# Mutating a minibinder against a bacterial acetyltransferase

The target was the [ribosomal protein bS18]-alanine N-acetyltransferase of Candidatus Schekmanbacteria, or possibly one domain of it.

Target sequence: MTYDDMDEVLDIEKTSFPSPWTRTMFIAELERKGISFNYIVRTKDAEVKTILGYIVFWYLGEEAQIANIATNPEYLKRGIGEKLMRFSLNKIRALGSKEVFLEVRMSNLPAQSLYKKLGFEVYGIRKKYYSETGEDAILMYKPLAGL

Starting 94-residue minibinder: MRPPSSRIWQLIERGEVRTPQDLLGAAAKLQQRSLHEDLRRTYELAREALRAYAEAQGLDPAPYEAELDAIYRAHPRDRDAFFEGLNRLVARVL

Predicted starting complex, target first:
Amino acid sequence: MTYDDMDEVLDIEKTSFPSPWTRTMFIAELERKGISFNYIVRTKDAEVKTILGYIVFWYLGEEAQIANIATNPEYLKRGIGEKLMRFSLNKIRALGSKEVFLEVRMSNLPAQSLYKKLGFEVYGIRKKYYSETGEDAILMYKPLAGL
Amino acid sequence: MRPPSSRIWQLIERGEVRTPQDLLGAAAKLQQRSLHEDLRRTYELAREALRAYAEAQGLDPAPYEAELDAIYRAHPRDRDAFFEGLNRLVARVL
Repeated sequence: MTYDDMDEVLDIEKTSFPSPWTRTMFIAELERKGISFNYIVRTKDAEVKTILGYIVFWYLGEEAQIANIATNPEYLKRGIGEKLMRFSLNKIRALGSKEVFLEVRMSNLPAQSLYKKLGFEVYGIRKKYYSETGEDAILMYKPLAGL
Repeated sequence: MRPPSSRIWQLIERGEVRTPQDLLGAAAKLQQRSLHEDLRRTYELAREALRAYAEAQGLDPAPYEAELDAIYRAHPRDRDAFFEGLNRLVARVL
């Protein structure tokens, strides 16, 4: 992910979330060297290179956090979210983290199913975590031990 | 046994941000949280994290707290401007 990707990333973000990240927030992530890791997937079509999805994760030493993940709504059900997650989990493992954490909306059943498939487990619920909807967050984590 | 919750959020809430990595992670997490919480609350937590970090590093927290307070007073309803200021301050403290 680079500064040149921001307009396309923000278009996906705004259509994907009730409270989208701002341009300032994505720029801040690009500038947090050594902590923030920012990846995109694009089509290989030479005429049009469309962003298929993106991920931001934080390397925090023993733990990592999946901070944001989105798939282009025009390319859903093509395994893009799974590819982004598997790539990122491999990077997190190589960085030396032992555990990965995330929060997901209680209503986001597709994302919850994907995370369970990838070996994430529910460890709690945070009440009214998403203030704009009053929605609870499902707290999930994945151990990376045993590699 | 797995831990009961994310460490970075626990460190923020308990005022136990102590390392450069903890402070950078706290700034990132609080900026994300500001989408879903009152900016005043995320500012108060950032102030506590900055104080805890400064004390753990053997630094006087007062100048950094005063600078953060001035950033918040200038931007009490401008989330992006507040976090731009906070992130610059954090980069200088490290």

The site on the target combined a strand surface (Trp58, Glu63, Glu99, Phe101, Glu103), a helix (Thr24, Met25) and loops (Trp21, Arg32, Ile35, Leu60, Tyr129 to Glu132). The binder met it mainly through its N-terminal segment, helix 2 and helix 5.

All structures and outcomes here were computed, with each model judged at its interface, and none was measured. Each mutant was built from, and compared with, the best design so far, called the incumbent. Mutations always refer to the binder.

## P3I, S6K and D80N

P3I, S6K and D80N were predicted to disfavor complex formation. Binder Ser6 had hydrogen-bonded to target Glu63 and packed against Phe101, whereas lysine only grazed them. Position 3 stayed out of steady contact, and Asn80 preserved the aspartate's contacts with target Thr22 and Thr24. The weaker fit at position 6 may have mattered.

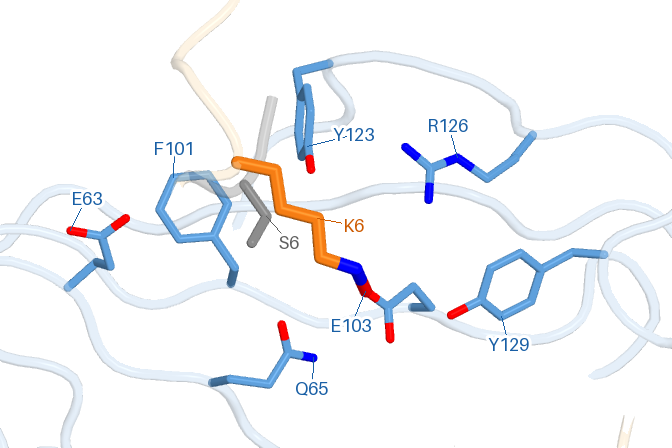
S6K is shown with the old side chain in gray, the new one in orange, and target residues including Glu63 and Phe101 in blue. Only one of the repeated predictions is pictured each time, with dashes for its possible hydrogen bonds; the text follows the consensus of the predictions, so the two can differ.

## P3I, G25Q and Q31I

The P3I/G25Q/Q31I mutant was expected to bind far less tightly than the incumbent. Binder Ile31 still rested on target Met25 but, lacking a polar group, lost the glutamine's hydrogen bond to Arg32. Binder Ile3 reached target Tyr123. Binder Gln25 settled against target Leu60 as binder Ile8 and Gln21 left it, suggesting that the added bulk displaced existing packing.

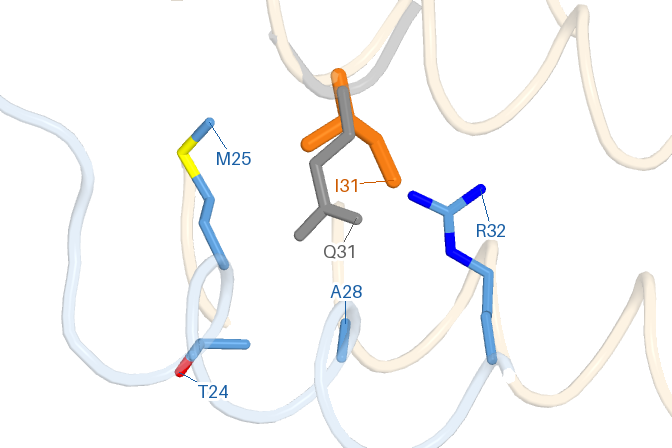
Q31I is shown with target Met25 and Arg32.

## A28Y, Q31Y and Q32I

After A28Y, Q31Y and Q32I, predicted binding was much looser, and the model could not place the binder reliably. Binder Ala28 had sat against target Arg32 and Trp58, perhaps with no room for a ring. The binder's glutamines had hydrogen-bonded to target Arg32 and the Ala67 backbone. What replaced those contacts remained uncertain.

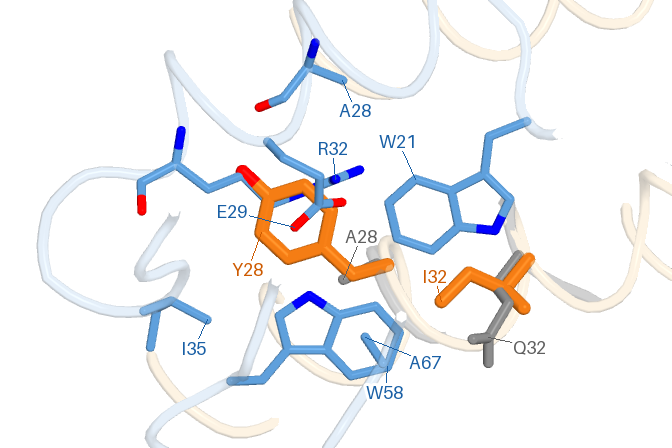
Q32I and A28Y, laid onto the earlier design's pose, are shown with target Trp21, Arg32, Trp58 and Ala67.

## G25Y, Q32M and H36K

G25Y, Q32M and H36K strongly disfavored complex formation in the prediction. Binder Tyr25 gained packing on target Trp58 and Leu60 and a hydrogen bond to Gln65. However, binder Met32 lost the hydrogen bond to the target's Ala67 backbone, and binder Lys36 lost the histidine's bond to target Glu132. The extra packing apparently could not replace these polar contacts.

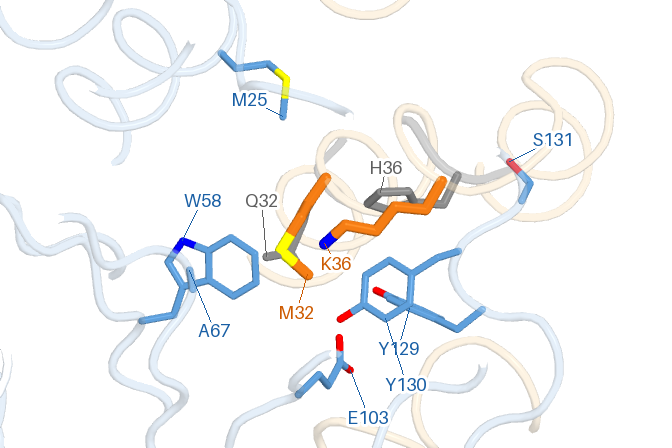
Q32M and H36K are shown with target Trp58, Ala67, Tyr130 and Ser131.

## I8T, Q32P and E84I

The I8T/Q32P/E84I mutant was expected to bind far more weakly, with no trustworthy model of the complex. Binder Ile8 had packed on target Leu60, and binder Glu84 had hydrogen-bonded to target Thr24. Proline at 32 removed a hydrogen-bond donor and may also have distorted helix 2.

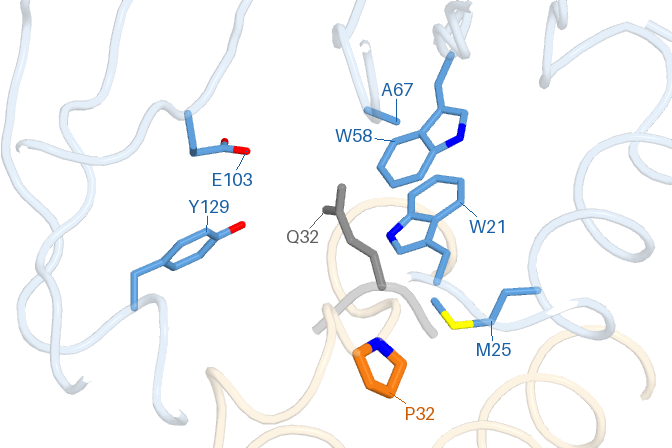
Q32P is shown with target Trp21, Trp58 and Ala67.

## S6A, A28L and E84R

With S6A, A28L and E84R, modelled binding loosened sharply. Binder Leu28 and Arg84 kept their predecessors' contacts, but Ala6 only brushed the target, and the backbone bond from binder Arg7 to target Glu63 disappeared. Binder Gln21 also left target Leu60. The bulkier leucine may have nudged the binder out of position.

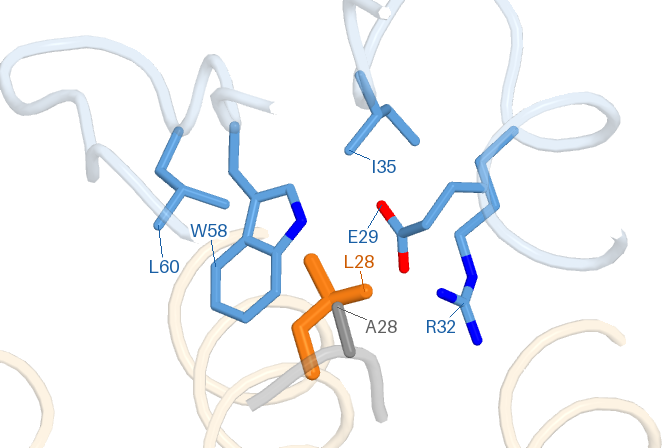
A28L is shown with target Arg32 and Trp58.

## R2V, L24I and R33I

R2V, L24I and R33I left predicted complex formation essentially unaffected, so the incumbent stayed. Position 2 had no stable contact either way. Binder Ile24, an isomer of leucine, kept target Ile35 and also reached Arg32. Binder Ile33 still packed on target Tyr129 without bonding to its backbone. That bond seemed dispensable, although a new one from binder Trp9 to target Glu103 may have compensated.

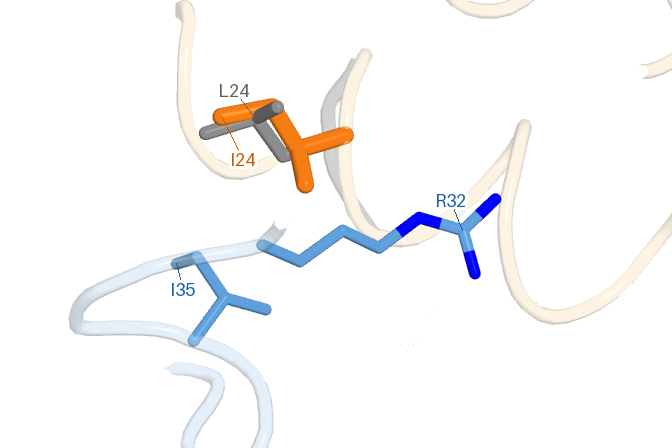
L24I is shown with target Arg32 and Ile35.

## L24D, R33I and D80G

The L24D/R33I/D80G mutant was expected to bind less tightly than the incumbent. Binder Asp24 formed a salt bridge with target Arg32 but put a charge against hydrophobic Ile35. Binder Gly80 gave up the contacts with target Thr22 and Thr24, and binder Ile33 hardly met target Tyr129. Since R33I had been tolerated in other company, the other mutations were likelier causes.

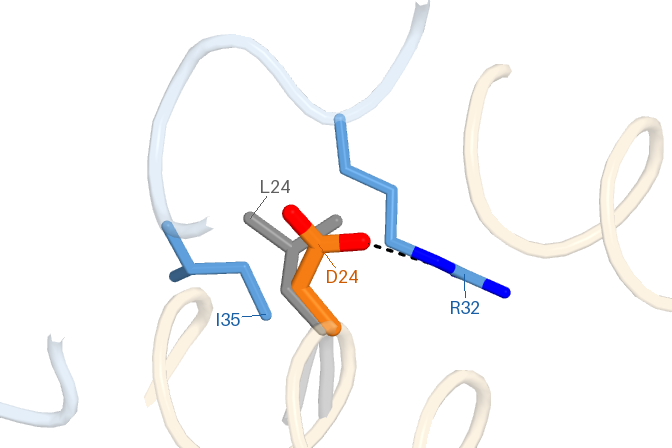
L24D is shown with target Arg32 and Ile35.

## P3A, K29M and L35A

After P3A, K29M and L35A, the binder was predicted to hold much more loosely. Binder Met29 stayed on target Trp58 but, being neutral, lost the lysine's salt bridge to Glu103. Binder Ala35 no longer packed on target Trp21 and Met25, while position 3 remained clear. Either loss could have contributed.

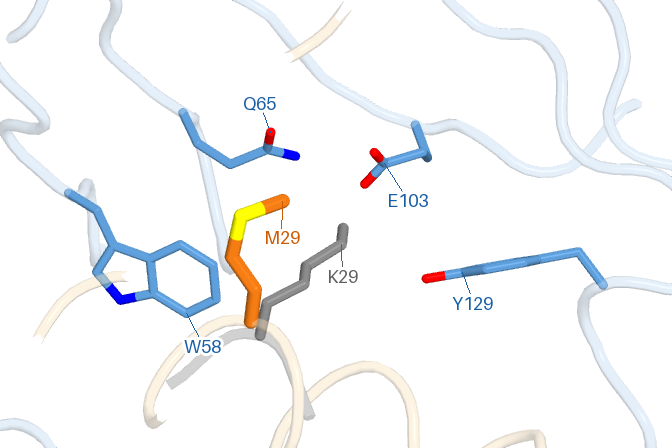
K29M is shown with target Trp58 and Glu103.

## Q21M, A28Y and N87Y

Q21M, A28Y and N87Y were computed to strongly disfavor complex formation, and the binder's placement was unreliable. Binder Gln21 had packed on target Ile35 and Leu60, and binder Asn87 had hydrogen-bonded to target Arg32. Both A28Y mutants lacked a dependable pose, consistent with crowding at position 28, though neither isolated it.

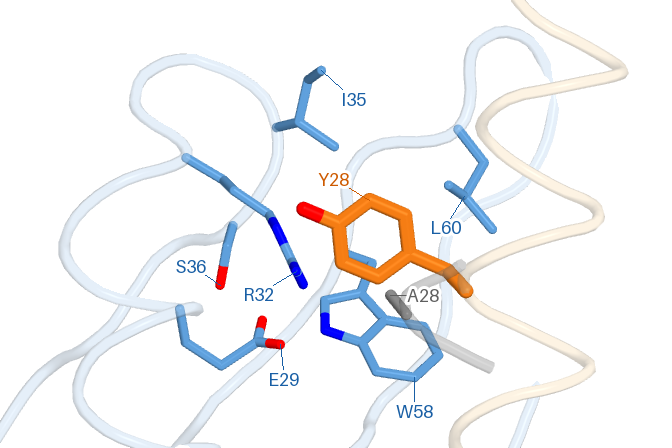
A28Y is shown with target Arg32, Ile35 and Trp58.

## P4K, S5Q and S6P

The P4K/S5Q/S6P mutant was expected to bind more tightly and became the incumbent. Binder Pro4 had scarcely reached the target, but lysine formed a salt bridge with target Glu99 and lay against Phe101, Tyr123 and Tyr141. Lysine suits such a spot because its hydrocarbon stem can cover aromatic rings while its tip pairs with an acid. Binder Gln5 remained peripheral. Binder Pro6 kept target Phe101 without the serine's bond to Glu63, so that bond was evidently not essential.

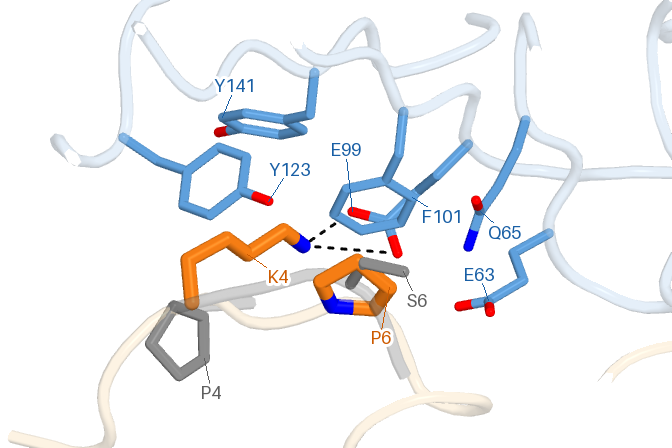
P4K and S6P are shown with target Glu99, Phe101, Tyr123 and Tyr141.

## P6F, L24F and H36E

After P6F, L24F and H36E, predicted binding became far looser. Binder Phe6 spread onto target Trp58, Leu60, Glu63 and Gln65, while binder Lys29 lost its contact with that glutamine. Binder Phe24 kept target Ile35. Binder Glu36 bonded to target Ser19 and Ser131 but lost Tyr129 and Glu132. The contacts did not clearly explain so large a drop, though crowding or repulsion from target Glu132 was plausible.

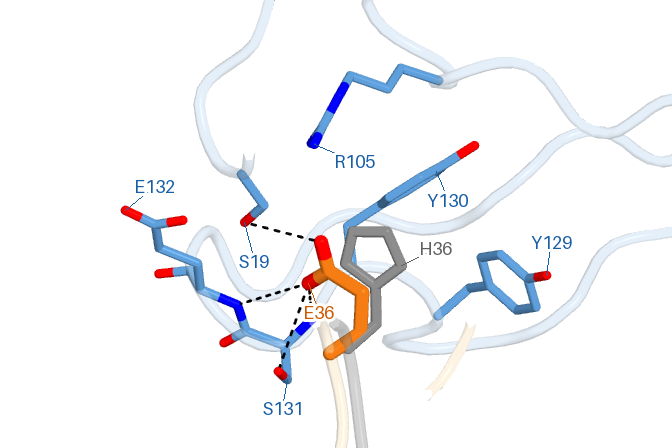
H36E is shown with target Ser19, Tyr130, Ser131 and Glu132.

## K4L, Q21E and A27Y

K4L, Q21E and A27Y were predicted to strongly disfavor complex formation. Binder Leu4 lost the salt bridge to target Glu99 and the aromatic packing, merely skimming Tyr123. Binder Glu21 kept target Ile35 but lost Leu60, and binder Tyr27, like the alanine, only grazed target Arg32. Hydrophobicity alone appeared insufficient at position 4.

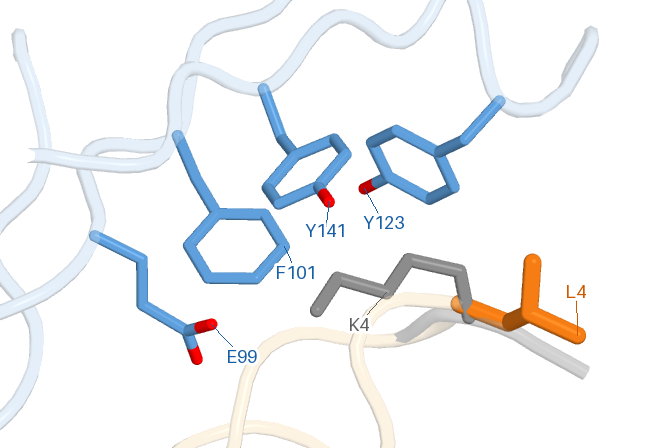
K4L is shown with target Glu99, Phe101, Tyr123 and Tyr141.

## Q21R, K29V and Q32K

The Q21R/K29V/Q32K mutant was expected to bind more tightly and replaced the incumbent. Binder Val29 kept target Trp58 but gave up Gln65 and the Glu103 salt bridge. Binder Lys32 took over that bridge, retained the hydrogen bond to the target's Ala67 backbone, and packed on Trp21 and Trp58. This handover, absent from the K29M mutant, probably made Lys29 expendable. The longer binder Arg21 added target Tyr59 and Gly61 to its packing on Ile35 and Leu60, so credit could not be divided.

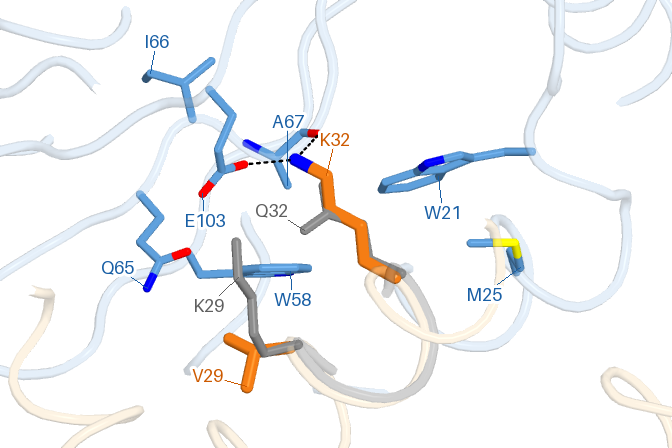
Q32K and K29V are shown with target Trp21, Trp58, Ala67 and Glu103.

## K4R, A28E and E84K

With K4R, A28E and E84K, modelled binding weakened greatly. Despite its positive charge, binder Arg4 lost target Glu99 and Phe101. Binder Glu28 paired with target Arg32 but sat close to the like-charged Glu29, and binder Gln31 lost its own bond to that arginine. Binder Lys84 lost the hydrogen bond to target Thr24. The new salt bridge apparently could not offset these costs.

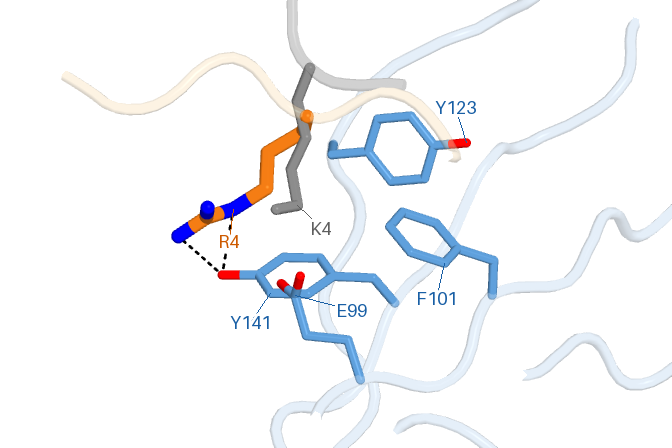
K4R is shown with target Glu99, Phe101, Tyr123 and Tyr141.

## The resulting design

The best design carried P4K, S5Q, S6P, Q21R, K29V and Q32K. It was predicted to bind better than the start, with a confidently modelled interface.

Final sequence: MRPKQPRIWQLIERGEVRTPRDLLGAAAVLQKRSLHEDLRRTYELAREALRAYAEAQGLDPAPYEAELDAIYRAHPRDRDAFFEGLNRLVARVL

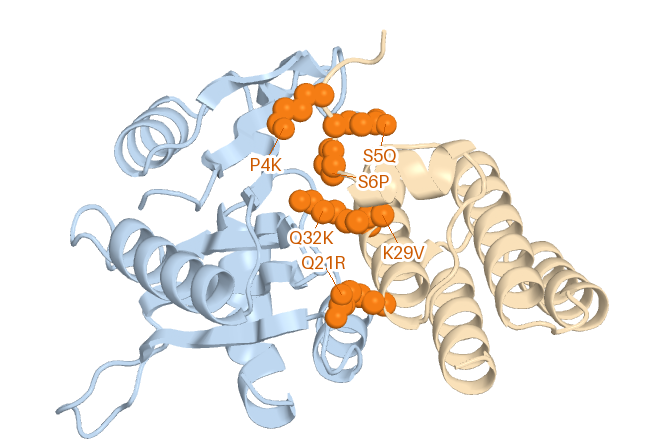
The whole final complex is shown with the target in pale blue, the binder in pale orange, and side chains that differ from the start as orange spheres.

## What this target wants from a binder

Because mutations came in groups, these preferences are inferences. The predictions favored lysines that pair with an acid while lying against aromatic rings: binder Lys4 at target Glu99, and binder Lys32 at target Glu103, where it also bonded to the Ala67 backbone.

They favored compact binder residues at 6 and 28, a long arginine at 21, and aliphatic side chains at 8, 24, 29 and 35, against target Leu60, Ile35, Trp58 and Met25 respectively. The binder's hydrogen-bonding residues also carried the interface: Gln31 and Asn87 to target Arg32, His36 to Glu132, and Asp80 and Glu84 to Thr22 and Thr24.

The predictions argued against adding bulk at binder positions 25 and 28, placing nonpolar residues at 32, swapping Lys4 for leucine or arginine, and leaving target Glu103 without a positive partner. A new contact was no guarantee of improvement when established ones were lost alongside it.